Designing a helical minibinder for an archaeal CopG family protein

How does a small protein grip a surface crowded with positive charge? This site, on an archaeal ribbon-helix-helix protein of the CopG family, mixes flexible arginines with a few aromatic and aliphatic side chains. A binder has to accommodate both, and burying any charge costs favorable interactions with water.

Target sequence: MNEVVVSVKIPRDVLMFLEKEVSRGKRSEFIRQAIIEKLEGRCIKVENSFPSNVILSRLEELEKRIIHLENALSSKNSGKDNAAHPLYQLCKDENERKIVEYILSEGGATTRELEKVVGLKRRQILNRVRELASRAEKQLGKPMLVYVRARVRGKRQAWWLNSP

Starting binder: MDELVSFFAESGSDVAKMSEKDFQEELFFAKDYTEDELEEQTSIKELEEYVNNILKQLDKAEKNYSKKGQKLIKRFKKILIKEYKKQKKKLQ

Here is the predicted structure of the unmutated complex.
């Protein structure tokens, strides 16, 4: 076998664990195998207690919790930060501001919800939201409000902030 | 006057000023509003009474419109009947 000697610096605490867990005559083989596994992109599958589907499920759950907390924090701060949002800055009157504030706070809004929040009839809401959406797309170069007929997150016939 | 009828009537009075894009958007949102209102009707009896009442009001309002406005109101009646049949199937 063609083998070469390489030298690396490792943290002292790592060395202590290596010396504790691996016998003196087997340390080179342990390190060699770890390098090979890293290069192949494979993990040693330990027969034991941590199947990858359980770990992935827990990571997905944590990601959902983080997203939920970030959304809740953003919603809590919406009243403080509305003035900075690009859609809010494009509003021409208080009715448009109420529409945008509600959409930012709730994530999405049915046309019926907007009628109730603003106190306007459906045609007035539709005119304002359509004009706002058109104005935002023209000024920002991309669609910012999207109308979705299908039920999404319990809301049908609703206006959503555009996500890629 | 029912709010749905008011929505249709406003479209009919403004039709001469509509671009083709505006006209198609009126029909698009007319369908959605109709579906939204018919879903509030929770029995077949309520649904039929509501639809018959809307049709009667549209018949009265139609007499005051131009020929182009009357054609638009006829399109709204077709939408109403289509959405009625869809909602009726859901309630059966």
């Amino acid at each position: 076998m063609n083998e070469v000697v390489v030298s690396v610096k490792i943290p002292r605490d790592v060395l202590m664990f290596l010396e504790k867990e691996v016998s003196r005559g087997k340390r080179s083989e342990f390190i060699r195998q770890a390098i090979i596994e890293k290069l192949e992109g494979r993990c040693i599958k330990v027969e034991n207690s941590f199947p990858s589907n359980v770990i992935l499920s827990r990571l997905e759950e944590l990601e959902k919790r983080i997203i939920h907390l970030e959304n809740a924090l953003s919603s809590k701060n919406s009243g403080k930060d509305n003035a900075a949002h690009p859609l809010y800055q494009l509003c021409k009157d208080e009715n448009e501001r109420k529409i945008v504030e509600y959409i930012l706070s709730e994530g999405g809004a049915t046309t019926r919800e907007l009628e109730k929040v603003v106190g306007l009839k459906r045609r007035q809401i539709l005119n304002r939201v359509r004009e706002l959406a058109s104005r935002a797309e023209k000024q920002l170069g991309k669609p910012m409000l999207v109308y979705v007929r299908a039920r999404v997150r319990g809301k049908r016939q609703a206006w959503w902030l555009n996500s890629p | 006057m029912d709010e749905l009828v008011s929505f249709f009537a406003e479209s009919g009075s403004d039709v001469a000023k509509m671009s083709e894009k505006d006209f198609q958007e009126e029909l698009f949102f007319a369908k959605d509003y109709t579906e939204d209102e018919l879903e509030e009707q929770t029995s077949i009896k309520e649904l039929e009474e509501y639809v018959n009442n809307i049709l009667k009001q549209l018949d009265k309002a139609e007499k005051n419109y131009s020929k182009k406005g009357q054609k638009l109101i006829k399109r709204f009646k077709k939408i109403l009947i289509k959405e009625y049949k869809k909602q009726k199937k859901k309630l059966q």

All structures and binding outcomes here were computed, with nothing measured in the lab.

The target presented R112, R122, R123, L126 and R130 on helices, Y147, Q157 and W159 on strands, and K121, R149 and R156 on loops. The starting binder, which served as the first lead, met them with helices 1 and 2. Below, changes always refer to the binder.

Round 1 combined S6E and F7Y in helix 1 with K31E and E35Q in helix 2. Predicted affinity rose. E6 gained a salt bridge to target K121, and E31 turned a like-charge encounter with target R149 into another. Y7 kept the phenylalanine's contacts with target R122, R123 and L126, while Q35 gave up target R156 but still hydrogen-bonded to Q157. Better charge matching was a plausible cause, though no change was isolated. This variant became the current lead.

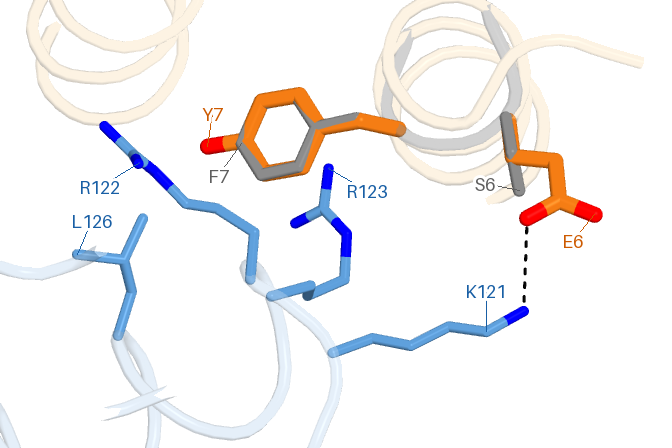
F7Y and S6E near target K121, R122, R123 and L126, with the old binder laid onto the new pose (old side chains gray, new ones orange, target residues blue). The close-ups each come from a single predicted structure, whose polar contacts are dashed; the text goes by what most predictions agree on, which may be fewer bonds.

Round 2 tried Y7F and E10H in helix 1 with D32E and Y33L in helix 2, and the model found binding far less likely. In the lead, binder E10 paired with target R123, Y33 lay against R122, and D32 engaged Y147, R149 and Q157. The variant could not be placed reliably, so the cause stayed unknown and the lead stood.

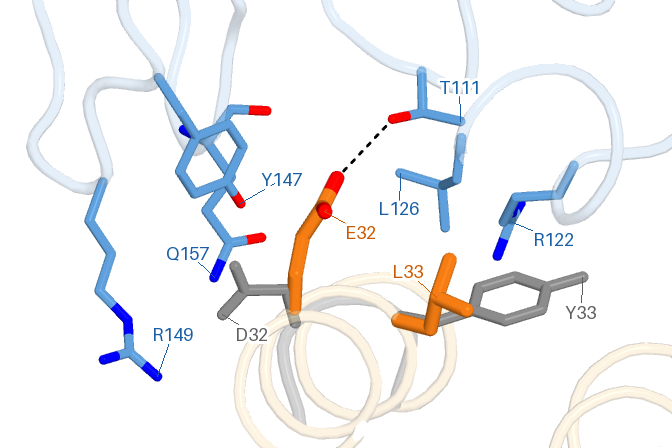
D32E and Y33L with target R122, Y147, R149 and Q157.

D32A alone, in round 3, was predicted to be deleterious and was not kept. Alanine retained the backbone hydrogen bond to target Q157 but lost the hydrogen bond to Y147 and the salt bridge to R149. This suggested that the carboxylate, able to serve both partners, mattered here.

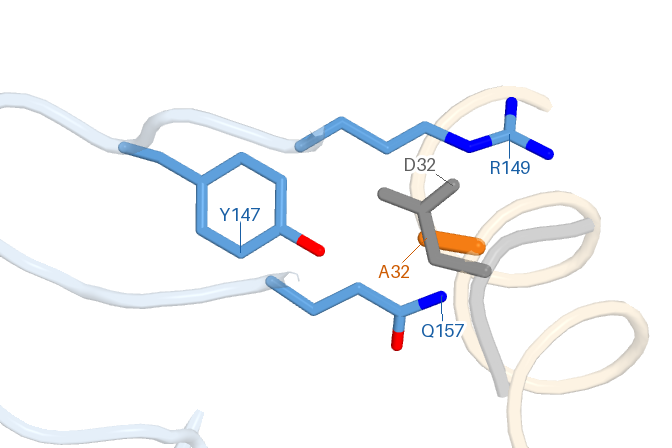
D32A beside target Y147, R149 and Q157.

Round 4 brought Y7F together with E26D, F28E and F29Y in helix 2. Predicted affinity fell sharply, leaving the lead in place. Binder position 7 lost touch with target R122, position 28 with Y147, and position 29 with R130, although D26 formed salt bridges to both R123 and R130. Poorer packing may have outweighed the added charge pairing.

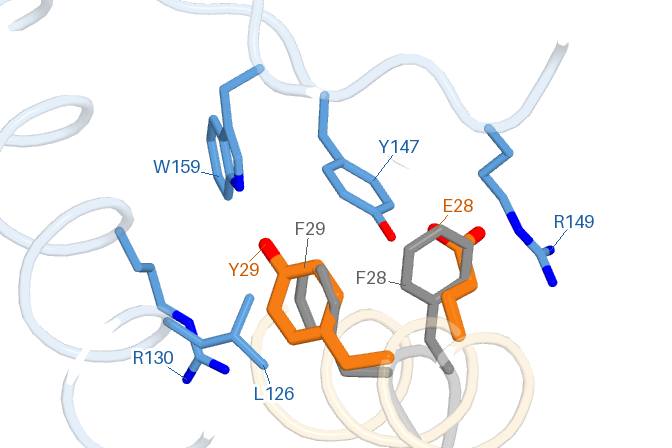
F29Y and F28E among target L126, R130, Y147, R149 and W159.

In round 5, E49K in helix 3 was predicted to be neutral and was not adopted. Neither side chain made steady contact with the target, which probably explained why reversing the charge mattered so little.

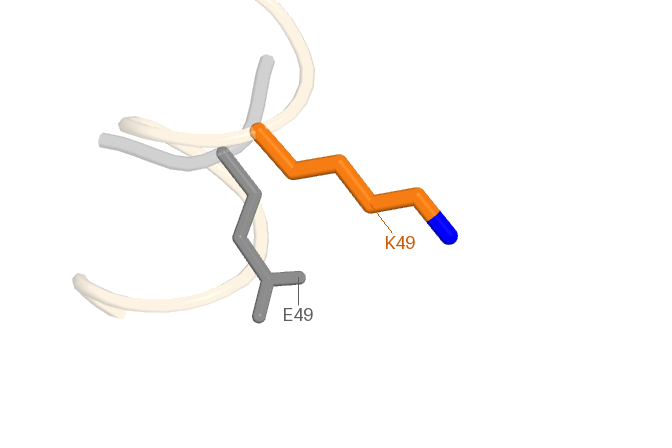
E49K, with no target residue close enough to draw.

Round 6 made D36E in helix 2, and predicted affinity held about level. Glutamate preserved the salt bridges to target R112 and R122, whose flexibility presumably absorbed its extra length. The lead kept D36.

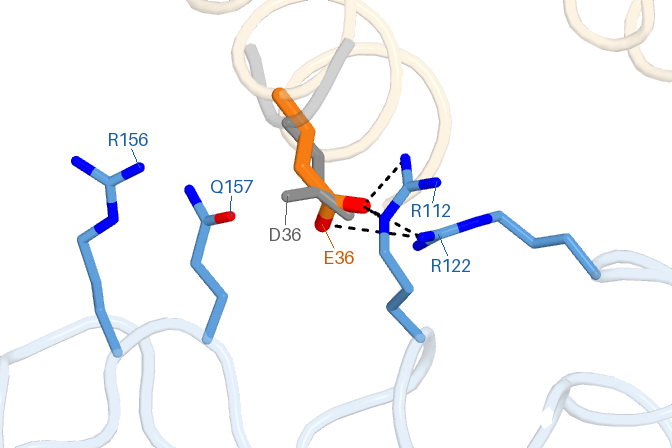
D36E near target R112, R122, R156 and Q157.

With E10S in round 7, the design was about as likely to bind, by the model. A hydrogen bond to target R123 replaced the salt bridge and packing, apparently an adequate substitute with binder E26 also serving that arginine. E10 was retained.

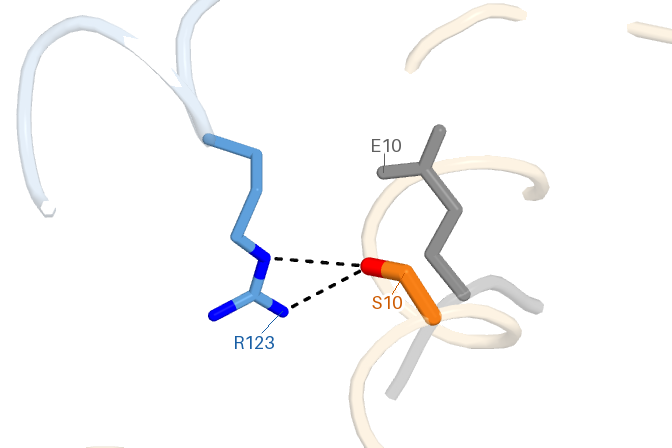
E10S next to target R123.

Round 8 joined F29D, Q35K and E39D in helix 2 with Q92A at the C-terminus. The variant was predicted to bind much more weakly and was dropped. It yielded no dependable complex to inspect. Binder F29 had nestled among target L126, R130, Y147 and W159, a largely nonpolar setting likely to disfavor aspartate. However, the new lysine near target Q157 or the shortened partner of R156 could also have contributed.

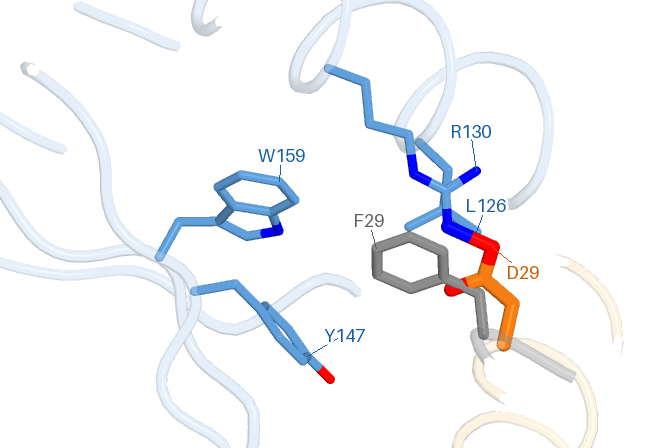
F29D with target L126, R130, Y147 and W159.

Round 9 introduced E20G, D32N, E37P and E40L, all in helix 2. Predicted affinity fell steeply, and the lead stayed. The model settled on no trustworthy arrangement. The changes removed acids that had paired with target R149 (binder D32) and R112 (binder E37 and E40), while glycine and proline tend to destabilize helices. These possible causes could not be separated.

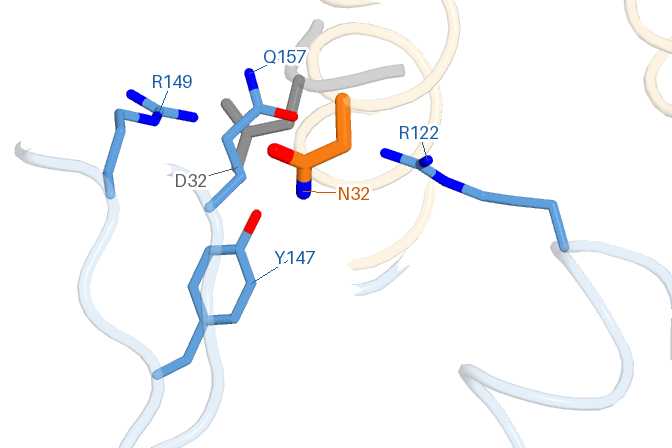
D32N near target R122, Y147, R149 and Q157, with the variant laid onto the earlier design's pose.

D36S, in round 10, was predicted to bind more weakly and was set aside. Serine only grazed target R112 and Q157, and the salt bridges to R112 and R122 were gone. Since glutamate had been tolerated, negative charge seemed more important here than exact length.

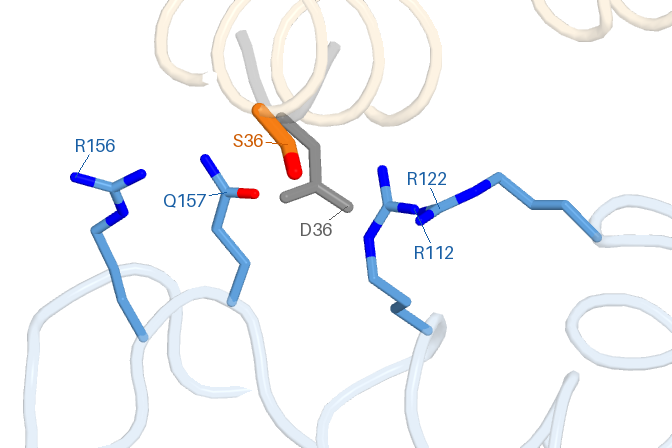
D36S near target R112, R122, R156 and Q157.

Round 11 tested the neighboring E37L, which left predicted affinity essentially unchanged. Leucine scarcely reached target R112, but the lost salt bridge may have been redundant, with binder D36 and E40 close to the same arginine. The lead was not replaced.

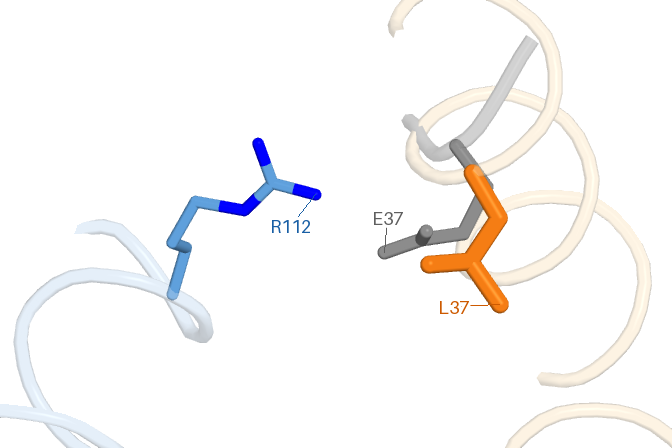
E37L beside target R112.

In round 12, F28M in helix 2 was predicted to be beneficial. Like phenylalanine, methionine packed against target Y147 and R149, though the backbone hydrogen bond to R149 disappeared. Binder D32 also traded its backbone hydrogen bond to target Q157 for a side-chain one. The contacts did not clearly explain the gain, but a flexible nonpolar chain may have fitted better than a rigid ring. This became the current lead.

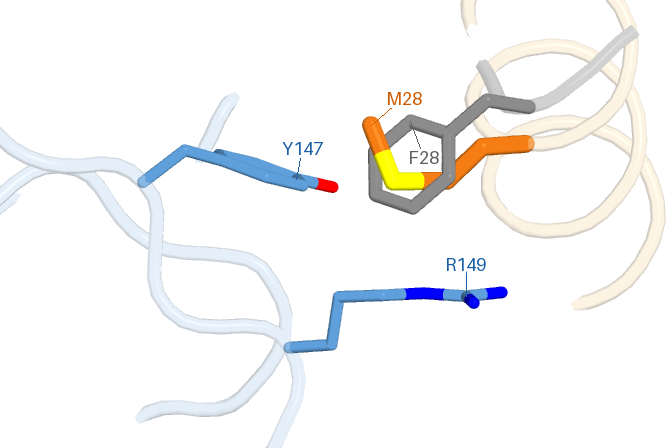
F28M against target Y147 and R149.

Round 13 combined S13A in helix 1, E26D and Q35M in helix 2, and Q87F in helix 4. By the model, the variant was much less likely to bind, and it was discarded. Only binder E26 and Q35 had held steady contacts, with target R123 and Q157 respectively. Without a reliable pose, their fate was unclear.

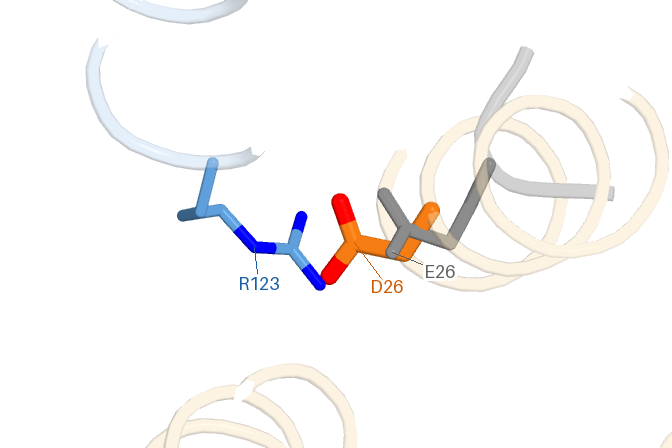
E26D near target R123, with the variant laid onto the earlier design's pose.

Round 14 made E6K, E26D, M28V and D36G, and predicted affinity fell a long way. K6 lost the pairing with target K121, D26 switched from R123 to R130, and the smaller V28 and G36 merely brushed Y147 and R122. The binder shifted, pulling its Y7 away from target R122 and R123. Several supports had gone at once, so none could be singled out. The lead remained.

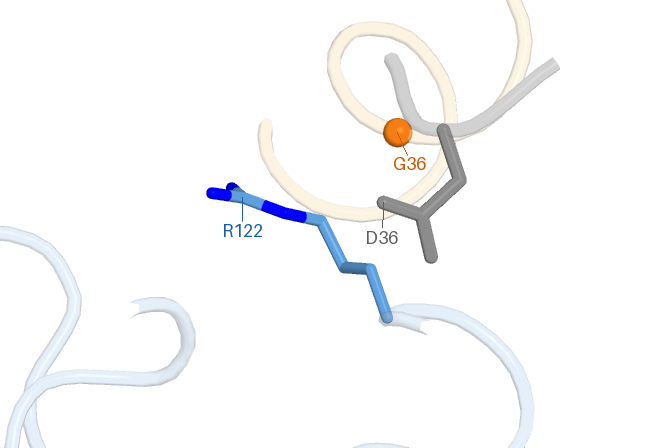
D36G near target R122, with the old binder laid onto the new pose.

Round 15 put together A16D in helix 1, E26D and Q35M in helix 2, and S43T in a loop. The set was predicted to be strongly deleterious and was not kept. Binder positions 16 and 43 stayed clear of the target. D26 bridged target R123 and R130, while M35 exchanged the hydrogen bond to Q157 for packing on R156. These modest differences did not explain so large a fall.

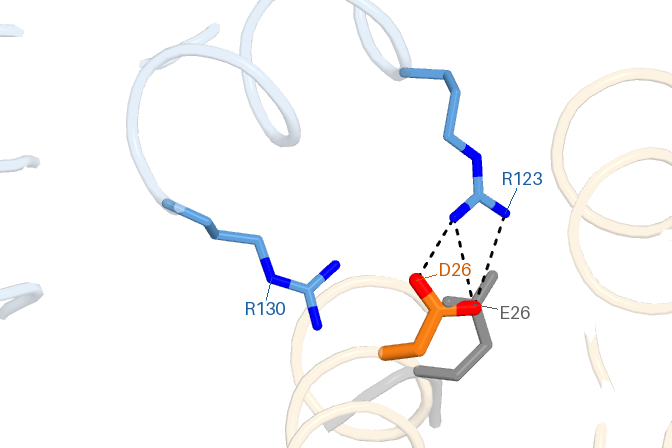
E26D with target R123 and R130.

The best design overall came from round 12 and carried S6E, F7Y, F28M, K31E and E35Q. Its interface was modelled with confidence, and it was predicted to bind more tightly than the starting binder.

Final binder: MDELVEYFAESGSDVAKMSEKDFQEELMFAEDYTQDELEEQTSIKELEEYVNNILKQLDKAEKNYSKKGQKLIKRFKKILIKEYKKQKKKLQ

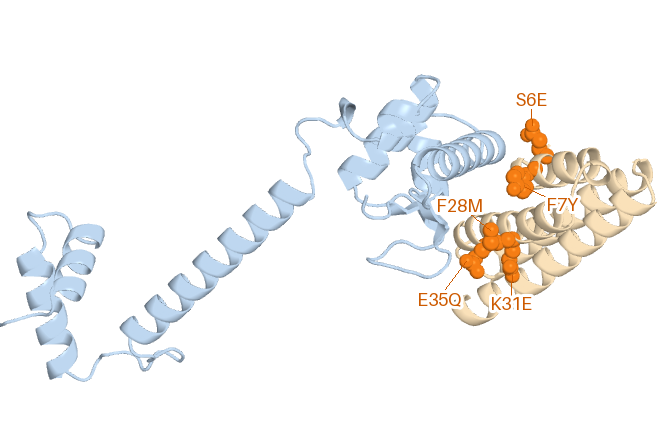
The whole final complex, with the target pale blue, the binder pale orange and side chains that differ from the start as orange spheres.

For this target, the predictions favored nonpolar packing surrounded by acids. The clearest evidence supported binder D32 facing target Y147 and R149, either acid at binder 36 facing target R122, and methionine over phenylalanine at binder 28. Less directly, they favored an aromatic at binder 7 against target R122, R123 and L126, F29 in the patch around target W159, and binder E6 and E31 opposite target K121 and R149. Binder positions 10, 37 and 49 each tolerated the loss of an acid.

The predictions argued against removing the carboxylate at binder 32 or 36. They also suggested caution with charge at 28 or 29, helix-breaking residues in helix 2, Q35M and E26D. These appeared only within combinations that fared much worse, so their individual costs remained unknown.